# Substitutions in a minibinder against a DUF1440 domain-containing protein

The starting design was a 65-residue minibinder that lay against a largely helical surface of its target, a DUF1440 domain-containing protein from Lactobacillaceae. All structures and binding outcomes described here were computed, and none was measured.

Target sequence: MTKKTSIIKIAAAGAAAGVVSGFVKLGWEALLPPRTPERDATNPPQATLEKMGMSKEQSHATYTYSNHEIPWMSLVVHFTFSSTFGAMYAVAGHYVPLFKLGRGVFWGLGVWAGAHLLGMPAMGVVPSVKEQPAEEHISEAAGHAVWNWVNDAVTDELLNRKK

Starting binder sequence: PRLTLRDFFEVFFYILKNSKSKEEFRKNTERLIIRFFTYRFFQYIFGEEIAYELVKFLSSQVLLF

The predicted pose of the binder on its target:
């Protein structure tokens, strides 16, 4: 018997998957390119908030825990983005299975292209595409592919286990 | 350092050699990716000792898959 899953449950599963993939994406960024002084000083979430009118003090806000500076404003933006896109992917893929092609890799590459090749350079949040070395583009593309592959895997686990 | 790219690939090849099916290989690889990169994020923020304990705790609560 096929059970009808509510759109709210699908979106919630995708959002939860987006939290998990958000950790993965941050781990990728902590290890792999781009790792430049400019990117480490102001990351794209912080730069975006500043372009939208937020002060540097607020966009770079930290919380100190046991001598560690936690960039909570940046993390809030990151996890909001990751959870929102996880929910969007889960819902879109439920109604249009072609979006889940490659177990979500192609959706992830689409997000990378839209944000890193078009949107963020256009906003001045990152250097122009020509100014970034190819290894940074490759790493960012691969990171988004892994990010959304994890979204797909976790969403499937949450919706399809115990059936 | 406790977990490096070398460690990641050692575990990956162990999974490749010892998985009994494509489904088991895929699931174990997914678990590796989630745990390794989550650890690297916590290591970046909190250092190695706290990161190890956080990933260990979250994994025991099935929060990391």
């Amino acid at each position: 018997m096929t059970k009808k899953t509510s759109i709210i449950k699908i979106a919630a599963a995708g959002a939860a998957a987006g939290v998990v993939s958000g950790f993965v994406k941050l781990g990728w960024e902590a290890l792999l390119p781009p790792r430049t002084p400019e990117r480490d000083a102001t990351n794209p979430p912080q730069a975006t908030l500043e372009k939208m009118g937020m002060s540097k003090e607020q966009s770079h806000a930290t919380y100190t825990y046991s001598n560690h500076e936690i960039p909570w404003m940046s993390l809030v933006v990151h996890f909001t983005f990751s959870s929102t896109f996880g929910a969007m992917y889960a819902v879109a893929g439920h109604y249009v299975p072609l979006f889940k092609l490659g177990r979500g890799v192609f959706w992830g590459l689409g997000v990378w292209a839209g944000a890193h090749l078009l949107g963020m350079p256009a906003m001045g949040v990152v250097p122009s595409v020509k100014e970034q070395p190819a290894e940074e583009h490759i790493s960012e593309a691969a990171g988004h592919a892994v990010w959304n592959w994890v979204n797909d895997a976790v969403t499937d686990e949450l919706l399809n286990r115990k059936k | 350092p406790r977990l490096t790219l070398r460690d990641f690939f050692e575990v990956f090849f162990y999974i490749l050699k010892n998985s009994k099916s494509k489904e088991e290989f895929r699931k174990n690889t997914e678990r590796l990716i989630i745990r390794f990169f989550t650890y690297r994020f916590f290591q970046y923020i909190f250092g190695e000792e706290i990161a190890y304990e956080l990933v260990k705790f979250l994994s025991s609560q099935v929060l990391l898959f």

The binder's second helix supplied most of the interface. Near its beginning, binder Arg26 lay against the like-charged target Arg103, binder Lys27 formed a salt bridge with target Glu157, and binder Glu30 and Ile33 rested on target Trp149. Further along, binder Ile34, Phe36, Phe37, Thr38, Phe41, Phe42 and Tyr44 covered a nonpolar stretch of the target running from Val20 to Leu31. Binder Ile45 and Phe46 made backbone hydrogen bonds to His68 in a target strand. Outside this helix, binder Leu5 met target Leu31, and the binder's terminal Phe65 met target Val154 and Glu157.

## Thr38Ala and Phe46Ser

For Thr38Ala with Phe46Ser, the predicted binding verdict was strongly unfavorable. In the binder's second helix, Thr38 had rested on target Phe23, and Phe46 on target His68 and Ile70. The mutant could not be placed reliably on the target, so its contacts were unknown. Both substitutions shortened a side chain and probably removed useful packing, although their effects could not be separated. The starting design remained the running best.

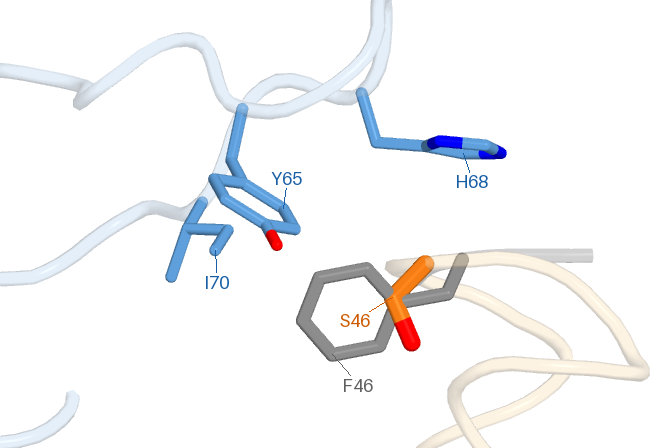
Binder Phe46Ser is shown with the old side chain in gray, the new one in orange, and target Tyr65, His68 and Ile70 in blue. Dashes in these pictures mark polar contacts in a single prediction; the text goes by what most predictions agree on, which may be fewer bonds.

## Tyr44Gln

As a result of Tyr44Gln, predicted affinity increased. Both side chains, late in the second helix, lay against target Ala30. Elsewhere, binder Leu64 replaced Phe65 on target Val154, and binder Phe46 stopped packing against target His68. A partner as small as alanine may offer little to an aromatic ring, whereas glutamine can keep the contact and turn its amide toward water. This mutant became the running best.

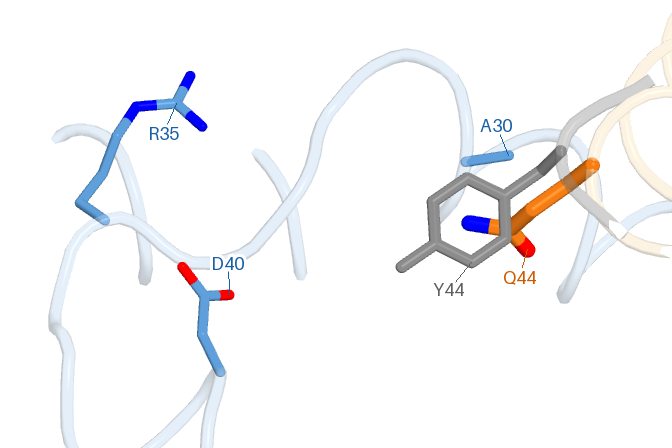
Binder Tyr44Gln is shown with target Ala30, Arg35 and Asp40.

## Val62Ala

Carrying Val62Ala, the binder was predicted to bind about as before. Val62, in the binder's terminal loop, had no persistent target contact, and alanine only grazed target Arg161. Binder Phe65 took over from Leu64 on target Val154 and Glu157, so one hydrophobic residue may have compensated for the other. The substitution was not carried forward.

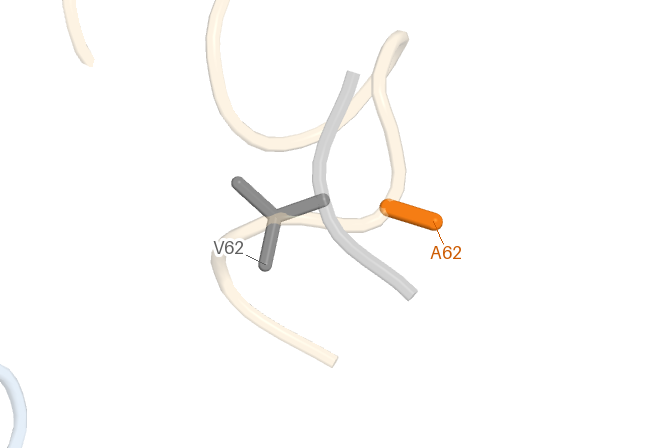
Binder Val62Ala is shown, with no target residue near enough to be drawn.

## Leu5Phe and Lys27Glu

Leu5Phe and Lys27Glu, within the binding region, together disfavored predicted binding. Phenylalanine at position 5 of the first helix met target Leu31, as leucine had. Glutamate at position 27 lost the salt bridge to target Glu157 and found no lasting partner. Placing an acid near another acid was the likelier cause, though neither substitution was tested alone. Both were discarded.

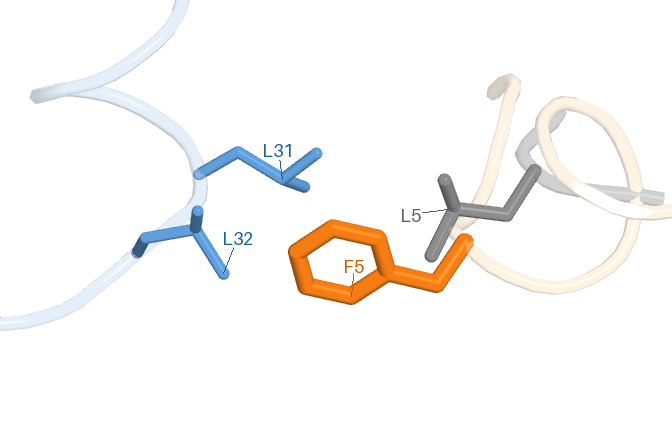
Binder Leu5Phe is shown with target Leu31 and Leu32.

## Phe65His

If Phe65His were made, the prediction indicated, binding would probably be compromised. In the running best, the binder's last residue lay on target Val20. Histidine held no stable contact, and neighboring Leu64 also left target Val154. The smaller, more polar ring was presumably less suited to holding the tail on this nonpolar surface. Phe65 was retained.

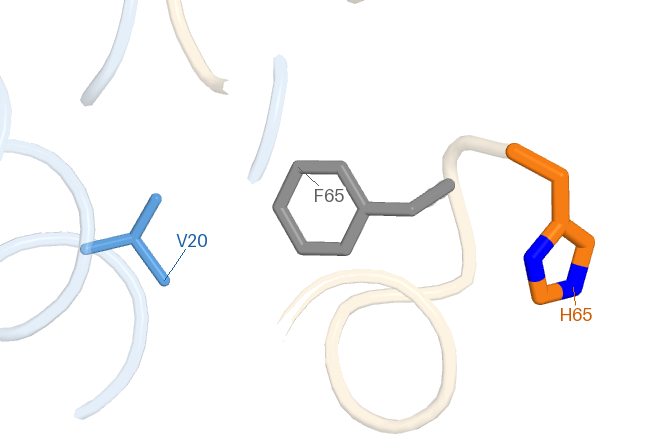
Binder Phe65His is shown with target Val20.

## Lys27Arg and Glu30Gln

For Lys27Arg with Glu30Gln, the computed verdict on binding was favorable. Arginine preserved the salt bridge to target Glu157. Glutamine kept the packing on target Trp149 and Ala153 and added a hydrogen bond to the same Glu157. Binder Arg31 also formed a salt bridge with that residue, while binder Phe46 regained its packing on target His68 and binder Leu64 reached target Val20.

Replacing a carboxylate with a neutral hydrogen-bond donor plausibly relieved repulsion and let a polar network form around the target's acid, although this mutant did not separate the two substitutions. Both joined Tyr44Gln in the running best.

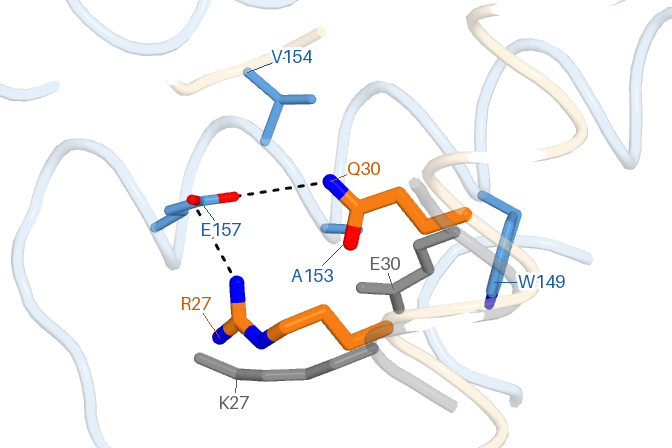
Binder Glu30Gln and Lys27Arg are shown with target Trp149, Ala153, Val154 and Glu157.

## Phe65Tyr

As a result of Phe65Tyr, modelled affinity fell sharply. Binder Phe65, whose placement varied between designs, had by now settled on target Phe23, whereas tyrosine lay on target Val154 and Glu157. Binder Gln30 and Arg31 both lost their polar links to target Glu157, and Gln30 left target Ala153, although binder Arg26 gained contact with target Trp149. The added hydroxyl may have drawn the ring off nonpolar surface and disturbed the network. As with histidine, a more polar ring fared worse here and was not kept.

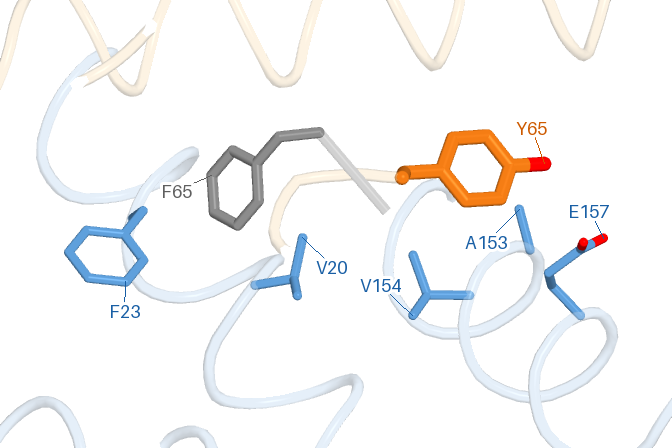
Binder Phe65Tyr is shown with target Val20, Phe23, Ala153, Val154 and Glu157.

## Phe13Asp

With Phe13Asp, the binder was expected to bind the target less readily. Neither residue at this first-helix position had a regular target contact, and the only loss was binder Leu64 on target Val20. The contacts therefore explained little. Exchanging a large hydrophobic residue for a charged one with low helix propensity may have unsettled the binder's own fold. The running best was unchanged.

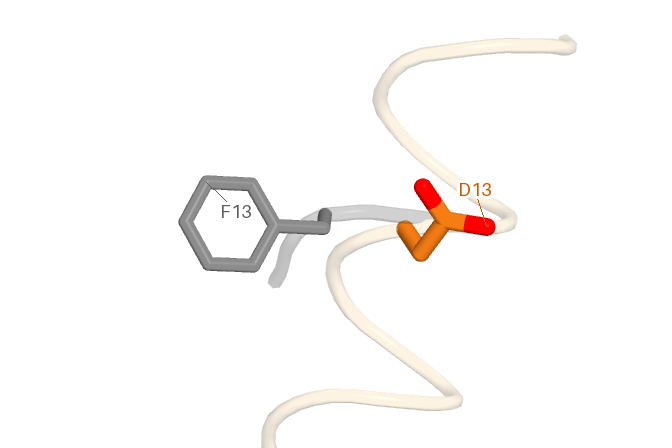
Binder Phe13Asp is shown, with no target residue within drawing range.

## Gln30Glu and Val62Ala

Introduced together, Gln30Glu and Val62Ala strongly disfavored predicted binding. Glutamate still rested on target Trp149 and Ala153, but the hydrogen bond to target Glu157 disappeared, as did the salt bridge from binder Arg31. Position 62 stayed off the target. Among other shifts, binder Leu64 left target Val20 and binder Phe65 reached target Val154.

Because Val62Ala alone had been neutral in an earlier design, the restored negative charge beside target Glu157 was the probable cause. Glutamine and glutamate are nearly identical in shape, which pointed to charge and hydrogen bonding. Neither substitution was kept.

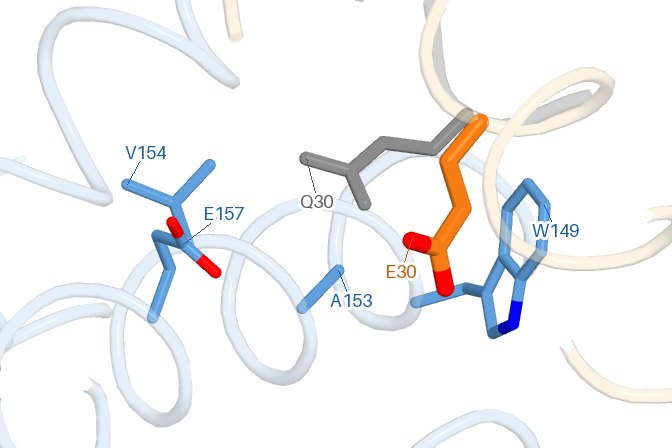
Binder Gln30Glu is shown with target Trp149, Ala153, Val154 and Glu157.

## Ile33Val

Were Ile33Val made, binding would be expected to weaken. Valine, one methylene group smaller, still touched target Trp149. However, binder Gln30 and Arg31 lost their bonds to target Glu157 and binder Leu64 left target Val20, while binder Phe46 gained a backbone hydrogen bond to target His68. The bulk of isoleucine may have helped seat the second helix so that its polar contacts could form. Ile33 was retained.

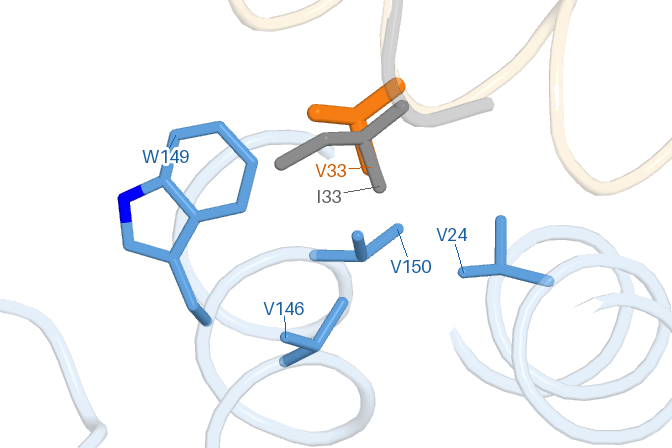
Binder Ile33Val is shown with target Val24, Val146, Trp149 and Val150.

## Arg40Asp and Leu64Thr

For Arg40Asp with Leu64Thr, the predicted verdict was heavily unfavorable. Binder Arg40 had lain over target Gly27, and binder Leu64 had covered target Val20, Val154 and Leu158. No dependable arrangement of the mutant complex emerged. Aspartate would bring a short, charged side chain to nonpolar surface, and threonine would cover less of the leucine's hydrophobic patch, so either or both could have been responsible. The pair was discarded.

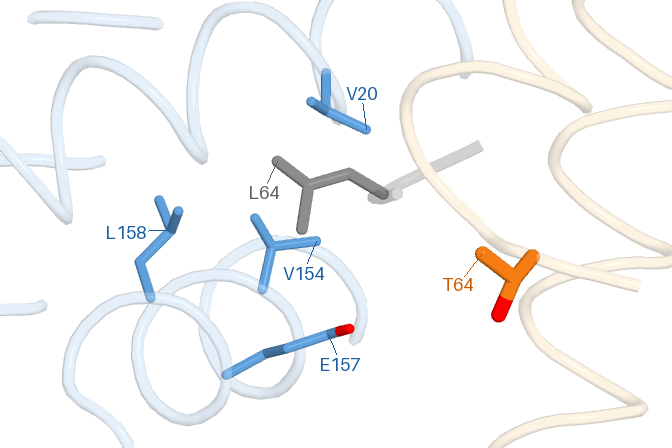
Binder Leu64Thr is shown laid onto the earlier design's pose, with target Val20, Val154, Glu157 and Leu158.

## Ile34Val and Leu63His

Following Ile34Val and Leu63His, computed affinity dropped steeply. Binder Ile34 had spanned target Val20, Val24 and Val150, and valine no longer reached Val20. In the tail, Leu63 had only brushed target Glu157, whereas histidine pressed against it and made a backbone hydrogen bond. Binder Gln30 and Arg31 lost their bonds to that glutamate.

New contacts, including a salt bridge from binder Glu23 to target Arg103, did not compensate. Thinner hydrophobic packing and competition for target Glu157 were both plausible causes. Neither substitution was carried forward.

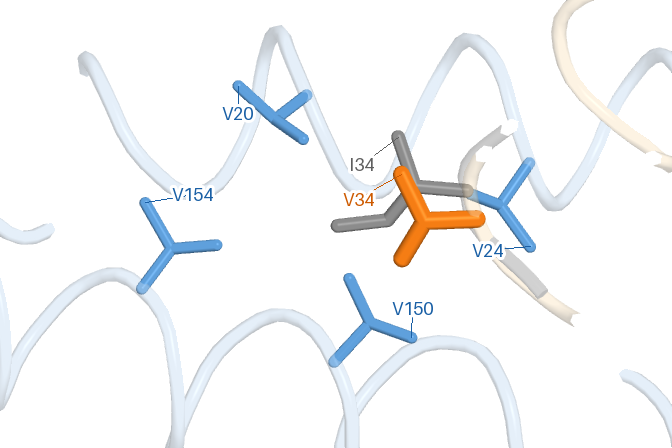
Binder Ile34Val is shown with target Val20, Val24, Val150 and Val154.

## Phe41Arg

Bearing Phe41Arg, the binder was predicted to bind far less readily. The phenyl ring, on the second helix, had sat among target Phe23, Leu26 and Leu75, and with arginine no trustworthy bound position was found. These residues offer nothing to pair with a positive charge, so the substitution probably both removed packing and made burial costly. Phe41 was retained.

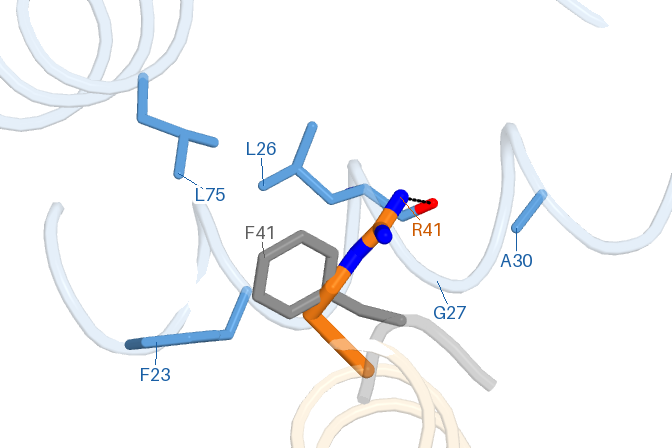
Binder Phe41Arg is shown with target Phe23, Leu26, Gly27, Ala30 and Leu75.

## Thr29Val and Arg40Gln

Thr29Val and Arg40Gln, within the main binding helix, together favored predicted binding. Threonine had made no consistent contact, and valine lightly touched target Trp149. Glutamine kept the contact with target Gly27 and added target Leu31. Binder Leu5 also returned to target Leu31, and binder Ile33 extended to target Val24.

An uncharged side chain at position 40 may have suited the nonpolar surface better, while valine added hydrophobic character at the interface edge. Neither could be credited alone, and both entered the running best.

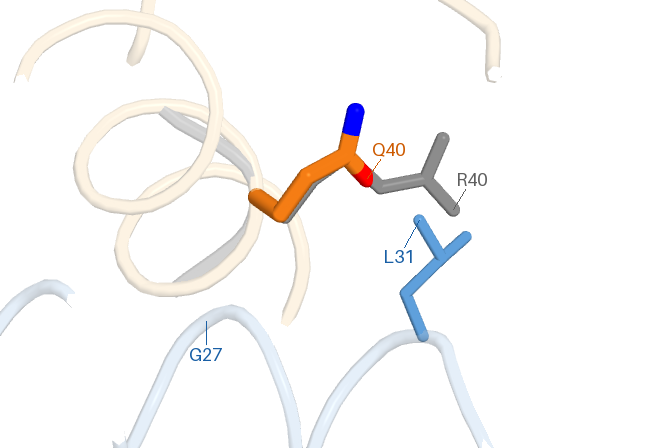
Binder Arg40Gln is shown with target Gly27 and Leu31.

## Arg26Asn

If Arg26Asn were made, predicted binding would be essentially untouched. Asparagine replaced the like-charge contact with target Arg103 by a hydrogen bond, while binder Ile33 lost target Val24. The changes may have offset each other, or the repulsion may have been mild to begin with. The substitution was not adopted.

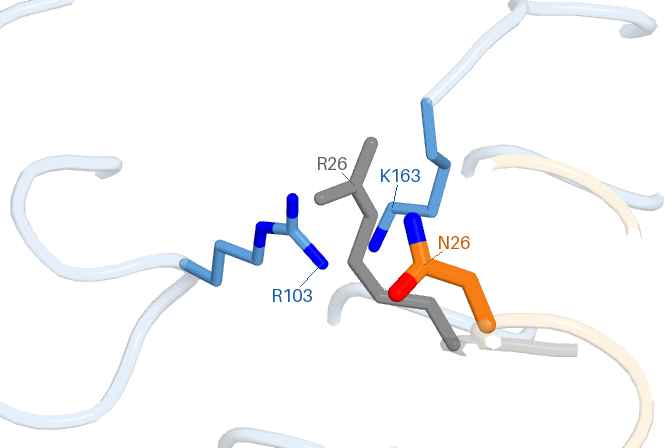
Binder Arg26Asn is shown with target Arg103 and Lys163.

## Arg27Lys and Gln44Phe

For Arg27Lys with Gln44Phe, the modelled binding verdict was unfavorable. Lysine kept the salt bridge to target Glu157 without arginine's close approach to target Lys163, and phenylalanine still met target Ala30. Binder Phe65 gained target Val154, Glu157 and Leu158, but binder Arg31 lost its salt bridge, and binder Ile33 and Leu64 left target Val24 and Val20, respectively. The result agreed with the earlier preference for glutamine over an aromatic ring at position 44, though lysine may also have contributed. Both were discarded.

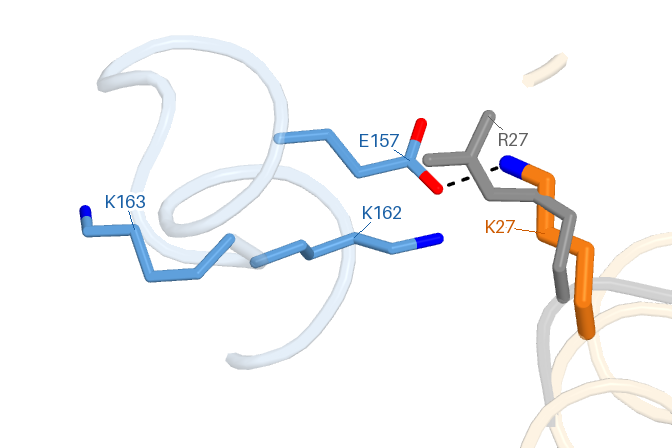
Binder Arg27Lys is shown with target Glu157, Lys162 and Lys163.

## The final design and the target's preferences

The best design overall carried Lys27Arg, Thr29Val, Glu30Gln, Arg40Gln and Tyr44Gln. Its predicted binding was far better than that of the starting design, and its interface was modelled with confidence.

Final binder sequence: PRLTLRDFFEVFFYILKNSKSKEEFRRNVQRLIIRFFTYQFFQQIFGEEIAYELVKFLSSQVLLF

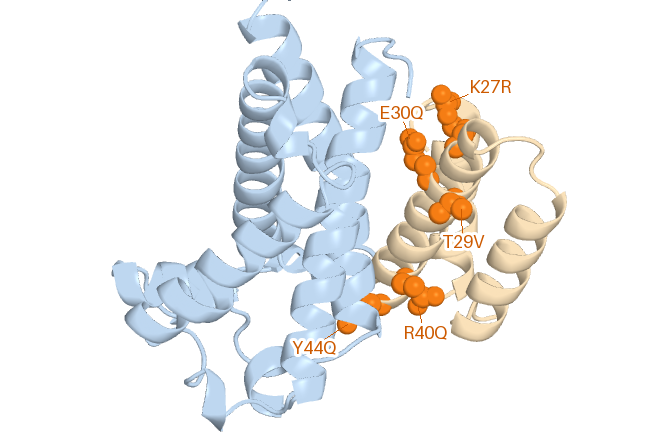
The whole final complex is shown with the target in pale blue, the binder in pale orange, and side chains that differ from the start as orange spheres.

The predictions favored a helix with a full hydrophobic face. Binder Phe41 against target Phe23, Leu26 and Leu75 had the clearest support, and isoleucine was preferred to valine at binder position 33, beside target Trp149. Binder Ile34, Thr38 and Phe46 appeared useful but were changed only in paired substitutions, while Phe36, Phe37 and Phe42 made contacts that went untested. In the tail, the predictions favored phenylalanine at position 65 and, less certainly, leucine at 64.

Around target Glu157, they favored positive charge at binder positions 27 and 31 and a neutral amide at 30, a network that was partly lost in several poorer mutants. Glutamine suited binder position 44 and, in combination with Val29, position 40, while positions 26 and 62 tolerated the single substitutions tried. The predictions argued against acids near target Glu157, charge at binder position 41, smaller side chains on the hydrophobic face, polar rings at position 65, and aspartate in place of binder Phe13, even though that residue lay outside the interface.